# Tuning a minibinder against a DUF2442 domain-containing protein

The target was a DUF2442 domain-containing protein from Verrucomicrobiae.

Target sequence: MSTLIDKPKSASYSEGYVSIVMESGTDHRFPADQNPRLARGTDRQRKNIVISPFGVHWPDLDEDLSIAGIVRGDFGQFQKPNP

Starting binder: MKARVISTLTNSKDVTVSVRQIAENEFEVIVRDPDHHGVFVTVEIDGVEYYLHKARNGVEFGSSDVRVDVVIDGDKVTFTIIR

Backbone model:
């Protein structure tokens, strides 16, 4: 059975962590330095986050993560850095 | 009902997106992102928006206004609108 989606309300980067607040009130966090694309960026690039109904996006770093994937424990740490 | 892709947001040059109706309330979206750059697609059917996010860490589909029954199989998302 399907449900209506729970969308993010905000996302931010501070002190090495990405934090996502959902409209439901649930919070999610992950360490940015474990994601190869985020780790190679600057603080300004990591702070430039665009949210969408399912995801968080870093246009300056070409990174795009599913929030449900982050909840499942995959925040990009299994991927190689850019060549 | 007429389904159309109204937005495709991706950094990839190789992403392809198609949508088609396969039954009265049943639709198929095929999204290919072979290099896993991530893609966010918005489909509109009768003024209702449906969101698809294909990211390296997961694939999500749904609407904030309408309930859907979703089957995701690789690059193919099949959904049925639930009234």
């Amino acid at each position: 059975m399907s449900t209506l989606i729970d969308k993010p309300k905000s996302a931010s980067y501070s002190e090495g962590y990405v934090s996502i607040v959902m409209e439901s009130g649930t919070d999610h966090r992950f360490p940015a330095d474990q994601n190869p694309r985020l780790a190679r960026g600057t603080d300004r690039q990591r702070k430039n986050i665009v949210i969408s109904p399912f995801g968080v996006h870093w246009p300056d770093l070409d990174e795009d993560l599913s929030i449900a994937g982050i909840v499942r424990g995959d925040f990009g740490q299994f991927q190689k850095p850019n060549p | 009902m007429k389904a159309r892709v109204i937005s495709t947001l991706t950094n990839s040059k190789d992403v392809t997106v198609s949508v088609r109706q396969i039954a009265e309330n049943e639709f198929e979206v095929i999204v290919r992102d072979p290099d896993h750059h991530g893609v966010f697609v918005t489909v509109e059917i009768d003024g209702v928006e449906y969101y698809l996010h294909k990211a390296r860490n997961g694939v999500e589909f749904g609407s904030s206004d309408v309930r859907v029954d979703v089957v995701i199989d690789g690059d193919k998302v099949t959904f049925t609108i639930i009234r």

Every structure and change in binding described here was predicted by computation, and none was measured.

## Trial 1: F40M and D69Q

The first trial changed binder F to M at position 40 and D to Q at position 69, both on strands. F40 had rested against target S52 and P53, while D69 only grazed target S2. Bearing both substitutions, the binder was predicted to bind more strongly and became the current lead.

M40 kept the same partners, and Q69 made no lasting contact. Elsewhere, binder N11 and R56 gained hydrogen bonds to the backbones of target P59 and D64, respectively. Flexible methionine may have eased the fit, but neither substitution was tested alone.

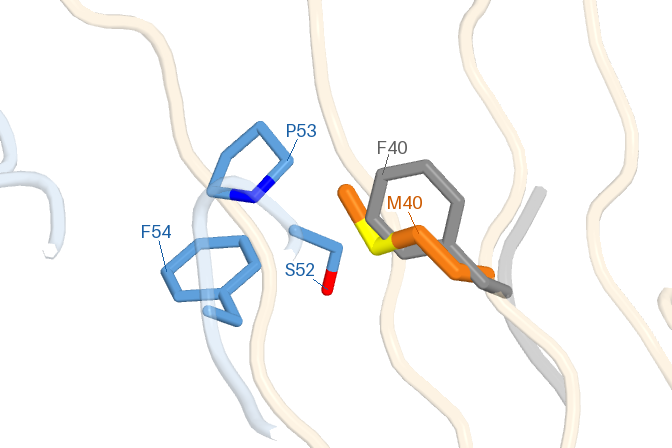
F40M beside target S52, P53 and F54, with the old side chain in gray, the new one in orange and target residues in blue. Dashes in these pictures mark polar contacts in a single prediction; the text goes by what most predictions agree on, which may be fewer bonds.

## Trial 2: S64D

Next came S to D at position 64, a loop site that had brushed target L4, I5 and K7. The binder with S64D was a stronger predicted hit and took over as the current lead.

The aspartate formed a salt bridge with target K7. Giving that positive charge a negative partner probably outweighed the loss of binder M40's contact with target P53.

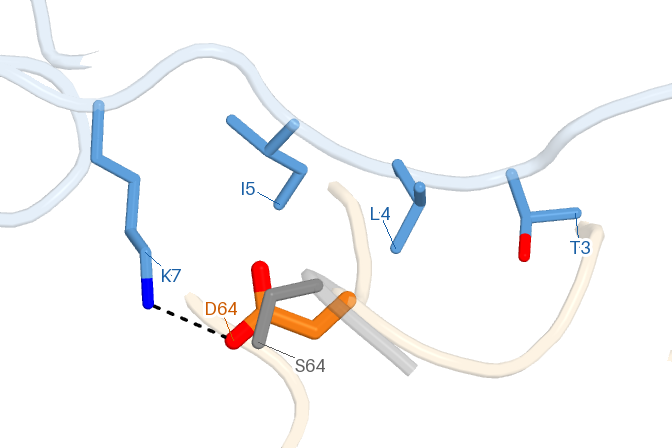
S64D with target T3, L4, I5 and K7.

## Trial 3: G62Y

This trial substituted G to Y at position 62, a strand site in faint contact with target I5 and F54. In the modelled complex, the variant bound less favorably than the current lead and was dropped.

The tyrosine lay against target F54, but binder Y51 lost target I5, and binder H37 lost its hydrogen bond to target D62. The ring may have pushed the surfaces out of register.

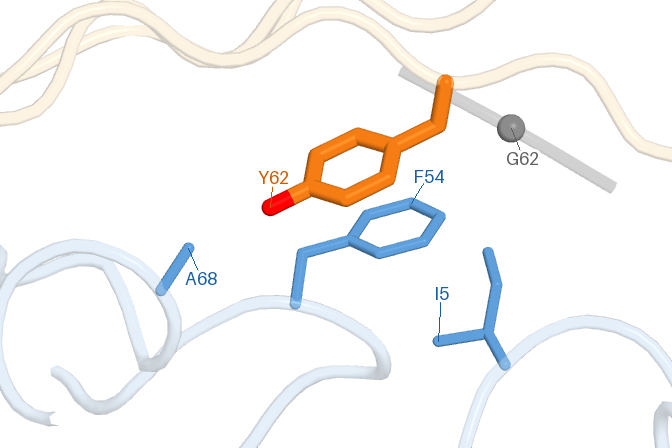
G62Y with target I5, F54 and A68.

## Trial 4: D64Q

The substitution was D to Q at position 64, replacing the binder's salt-bridge partner for target K7. With D64Q, predicted binding was looser, so the aspartate stayed.

Glutamine hydrogen-bonded to K7 and touched both it and target I5, but carried no charge. Aspartate had now beaten two neutral polar residues, suggesting that charge was what mattered.

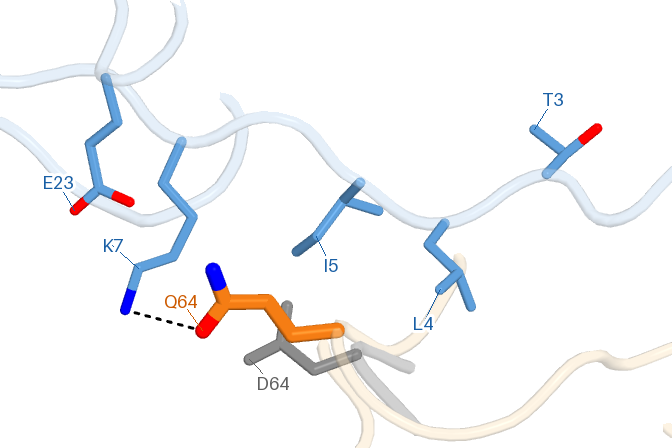
D64Q with nearby target residues, including I5 and K7.

## Trial 5: G58L and F61W

Two substitutions shared a binder strand: G to L at position 58 and F to W at position 61. G58 had lightly touched target S66 and R72, and F61 had skimmed target F54. Here the pair sharply lowered predicted binding and was discarded.

The complex could not be modelled reliably. Both substitutions added bulk, so crowding was plausible, though either could have been responsible.

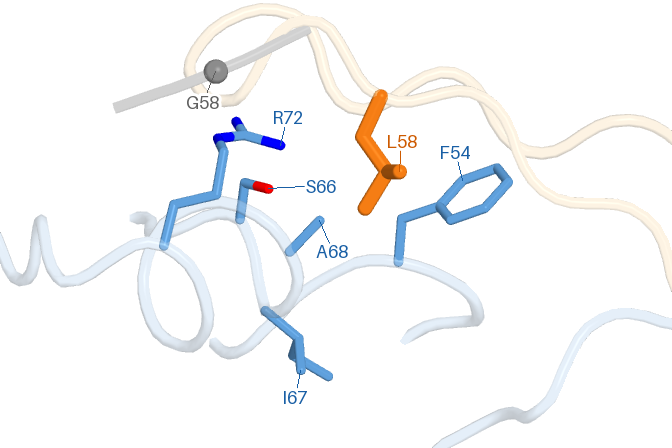
G58L laid onto the earlier design's pose, near target F54, S66 and R72.

## Trial 6: V39A and E60G

This trial combined V to A at position 39 with E to G at position 60, both on strands. The backbone of V39 had hydrogen-bonded to target D64. E60 had touched target F54, S66 and A68, with a hydrogen bond to S66 and a salt bridge to R72. For this binder, predicted association was on par with the current lead, which was retained.

A39 only grazed target D64, and G60 only grazed F54. Binder H53 gained a hydrogen bond to target S52, and M40 reached target V50. These gains may have compensated, but the contacts did not clearly explain the tie.

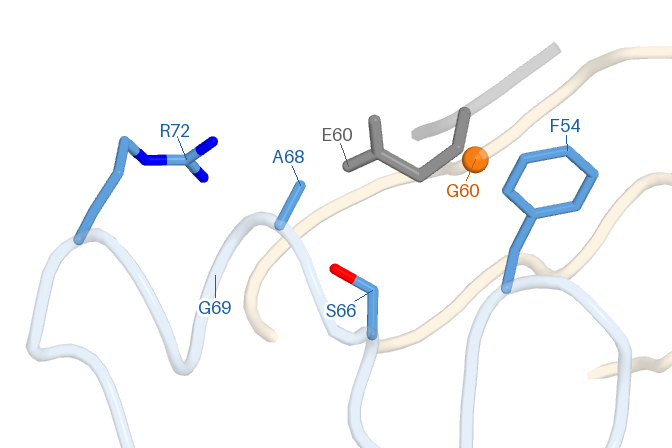
E60G with target F54, S66, A68, G69 and R72.

## Trial 7: H53N and N57T

The substitutions were H to N at position 53 and N to T at position 57. On its strand, H53 had nestled among target F54, G55, D64, L65 and S66, hydrogen-bonding to D64. In a loop, N57 had touched target L65 and hydrogen-bonded with S66, R72 and D74. Bearing both, the binder was predicted to bind far less strongly and was set aside.

N53 reached only F54. T57 kept bonds to S66 and R72 but lost L65 and the bond to D74, while binder E60 lost its salt bridge. The altered side chains probably thinned this polar network, though their effects could not be separated.

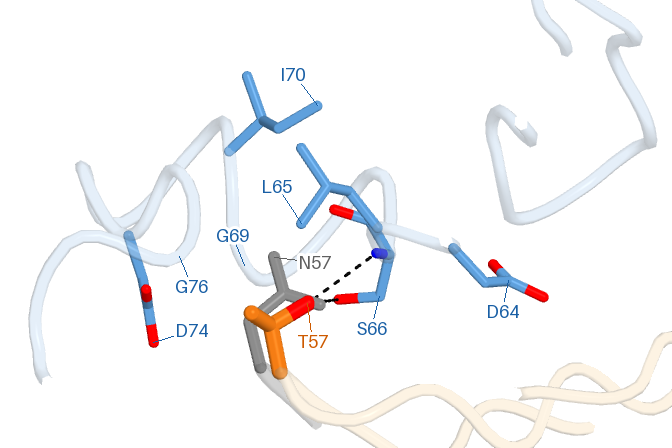
N57T with nearby target residues, including L65, S66 and D74.

## Trial 8: M40F and S63N

This trial paired M to F at position 40 with S to N at position 63. M40 had leaned on target S52, and the loop residue S63 had brushed target I5. The variant was a much weaker predicted hit and went no further.

F40 touched target P53 instead of S52, and N63 skimmed target T3 and I5. Binder N11 and H37 lost hydrogen bonds to target P59 and D62, respectively. The restored ring may have shifted the binder, but S63N could equally have done the damage.

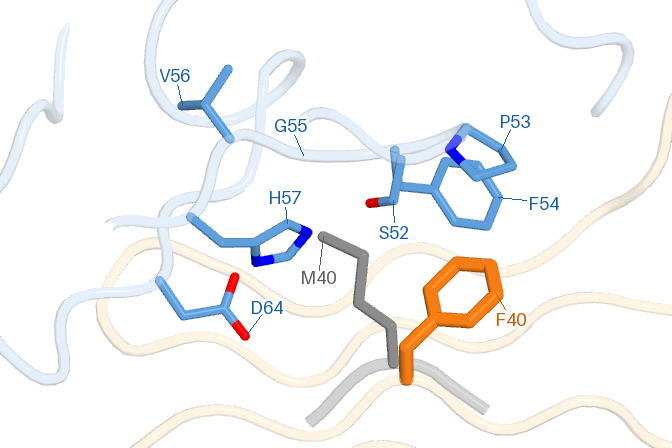
M40F with nearby target residues, including S52, P53 and F54.

## Trial 9: S63D

Next was S to D at position 63 alone, again replacing the serine near target I5. In the modelled complex, the variant bound far less favorably, so S63 stayed.

D63 found no stable partner, and neighboring binder D64 lost its salt bridge to target K7. Serine may help shape this loop, which would also fit the result with asparagine.

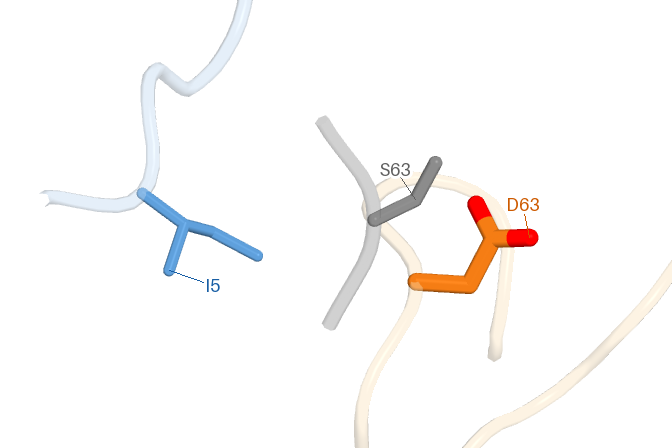
S63D beside target I5.

## Trial 10: G38N

The substitution was G to N at position 38, a loop site just within reach of target D64. With G38N, predicted binding was much looser, and the glycine was kept.

No dependable bound structure emerged. Glycine allows unusual backbone angles and close approaches, and this loop may have needed either.

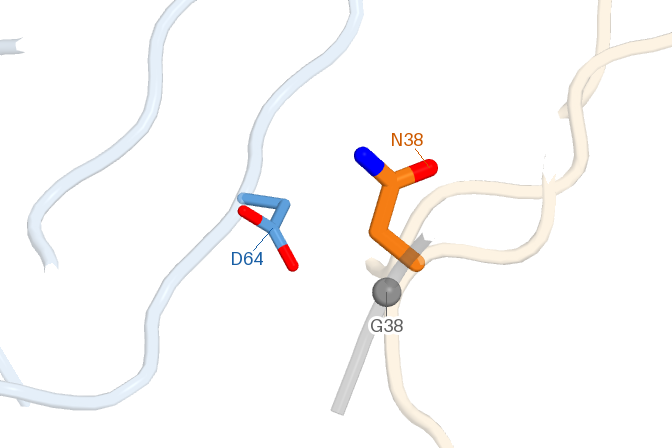
G38N beside target D64.

## Trial 11: Y51M

This trial changed Y to M at position 51, a strand site whose ring had covered target I5, P53 and F54. Here predicted binding fell steeply, and Y51 stayed.

Methionine held P53 and F54 but missed I5, and the salt bridge from binder D64 to target K7 disappeared. A broad ring probably spanned this hydrophobic patch better than a slender chain.

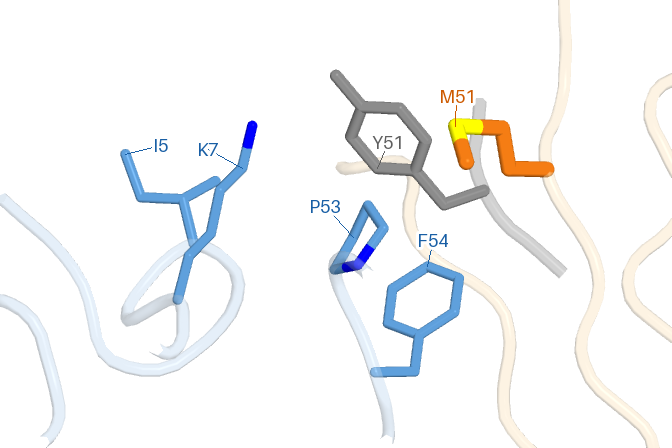
Y51M with target I5, K7, P53 and F54.

## Trial 12: A23S

Next came A to S at position 23, a strand site with no persistent target contact. For the binder carrying A23S, predicted association was favored, making it the current lead.

Serine also stayed clear of the target, although binder M40 regained target P53 and binder H53 touched target H57. Any effect was presumably indirect, and the contacts offered no clear cause.

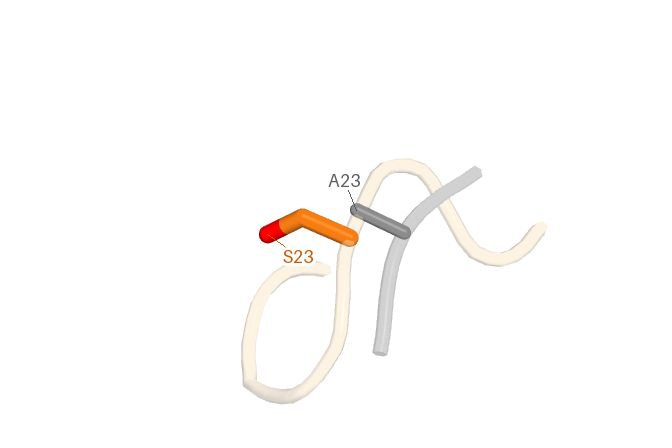
A23S, with no target residue close enough to be drawn.

## Trial 13: N11I

The substitution was N to I at position 11. This loop asparagine had hydrogen-bonded to target D62 and the backbone of target P59. Bearing N11I, the binder was predicted to bind far less strongly and was dropped.

Isoleucine still touched D62 but could make neither bond, and binder Y51 lost target I5 and P53. A greasy side chain was probably a poor match for these polar groups.

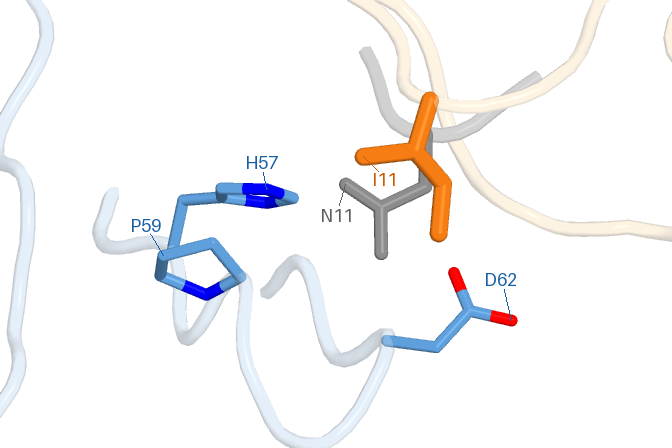
N11I with target H57, P59 and D62.

## Trial 14: Y51L and R56V

This trial combined Y to L at position 51 with R to V at position 56. Y51 had covered target I5, P53 and F54, while the loop residue R56 sat near the similarly charged target R37. The variant was a far weaker predicted hit and was not kept.

Its placement on the target was too uncertain to read contacts. Losing the tyrosine ring was a likely factor, given Y51M, but R56V may have contributed.

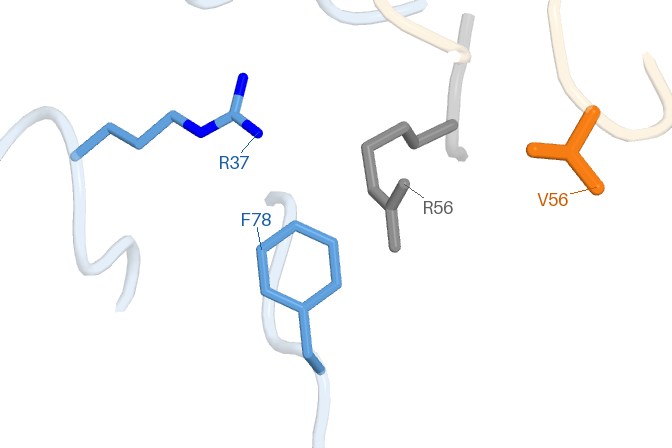
R56V laid onto the earlier design's pose, near target R37 and F78.

## Trial 15: Y51V

Next was Y to V at position 51 alone, replacing the ring over target I5, P53 and F54. The modelled variant bound much less favorably, so tyrosine remained.

Again, no trustworthy arrangement emerged. Methionine, leucine and valine variants had all fared poorly, suggesting that this patch needed tyrosine's size and shape as well as hydrophobicity.

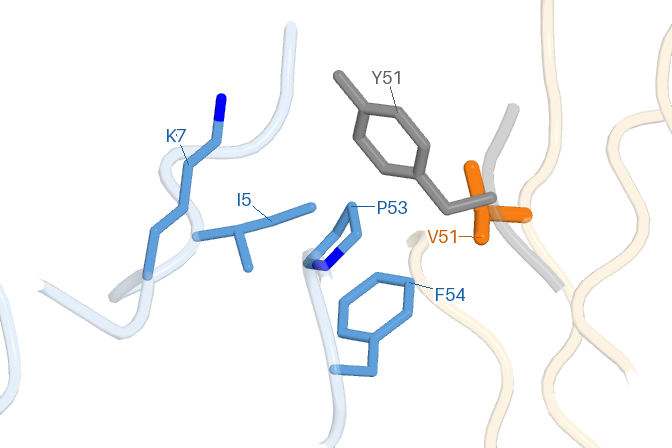
Y51V with target I5, K7, P53 and F54.

## Trial 16: R56W

The substitution was R to W at position 56, replacing the positive charge near target R37. With R56W, predicted binding was looser, and arginine stayed.

Tryptophan only grazed target D64 and Q79. Any relief from repulsion apparently failed to offset placing a large hydrophobic ring in polar surroundings.

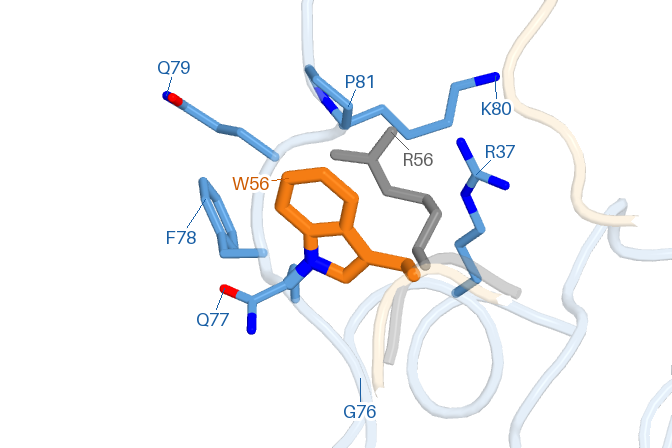
R56W with nearby target residues, including R37, F78 and Q79.

## Trial 17: E60A

This trial changed E to A at position 60. In the current lead, E60 touched target F54, hydrogen-bonded to S66 and formed a salt bridge with R72. Here predicted binding dropped sharply, and the variant was discarded.

Alanine kept only F54, and binder N11 lost its bond to target P59. The missing polar contacts were a likely cost, yet glycine had been tolerated alongside V39A in an earlier lead. Their importance may therefore depend on context.

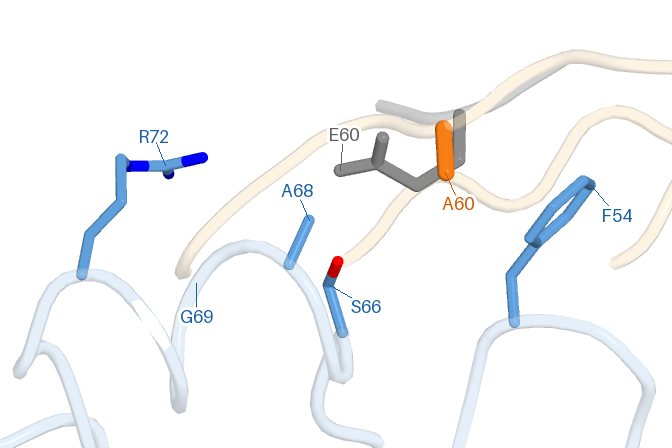
E60A with target F54, S66, A68, G69 and R72.

## Trial 18: E60D

Next came E to D at position 60, shortening the acid that reached target F54, S66 and R72. For this binder, predicted association was disfavored, so E60 stayed.

Aspartate kept F54 and the bond to S66, but the R72 salt bridge went, as did binder N11's bond to target P59. It was probably too short for R72, while retaining S66 may explain why it suffered less than alanine.

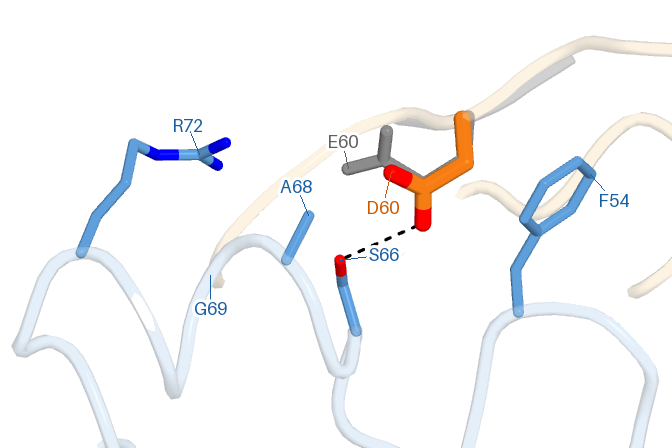
E60D with target F54, S66, A68, G69 and R72.

## Trial 19: G62V

The substitution was G to V at position 62, where glycine had faintly touched target I5 and F54. Bearing G62V, the binder was predicted to bind far less strongly and was dropped.

Valine pressed against F54, but binder Y51 lost target I5, as it had with G62Y. Binder H53 and N57 also shed contacts. Both variants suggested that there was little room for a side chain here.

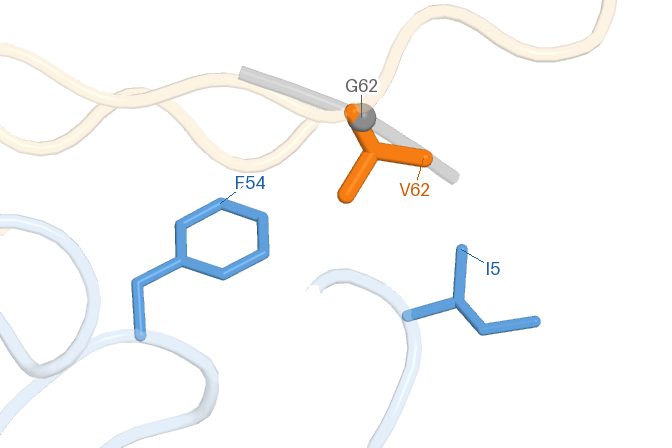
G62V with target I5 and F54.

## What this target wants from a binder

The best design came from trial 12 and carried A23S, F40M, S64D and D69Q. It was predicted to bind far better than the starting binder, with a confidently modelled interface.

Final binder: MKARVISTLTNSKDVTVSVRQISENEFEVIVRDPDHHGVMVTVEIDGVEYYLHKARNGVEFGSDDVRVQVVIDGDKVTFTIIR

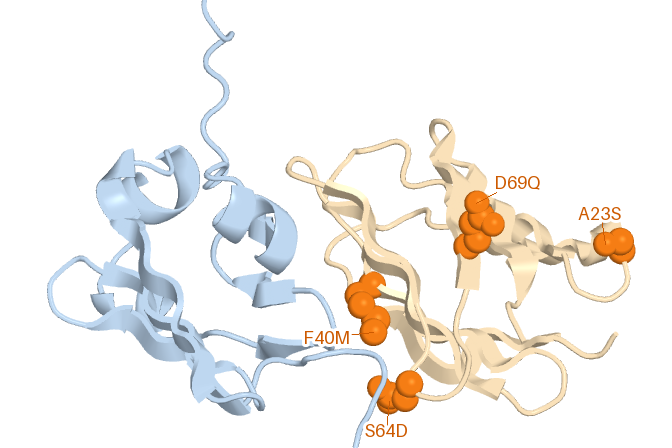
The final complex, with the target in pale blue, the binder in pale orange and side chains that differ from the start as orange spheres.

The predictions favored a broad aromatic residue, binder Y51, over target I5, P53 and F54. Methionine at binder position 40 sat nearby against target S52 and P53, though its benefit was never isolated.

Around that patch, they favored well-placed polar groups: binder D64 for target K7, N11 for target P59 and D62, and E60 for target S66 and R72, although one double substitution managed without the glutamate. Binder H53 and N57, tested only together, supplied hydrogen bonds to target D64 and to S66, R72 and D74, respectively.

The predictions argued against replacing binder G38, G62 or S63, trading Y51 for an aliphatic residue, or putting hydrophobic side chains at binder positions 11 and 56. Adding bulk at positions 58 and 61 together was also disfavored.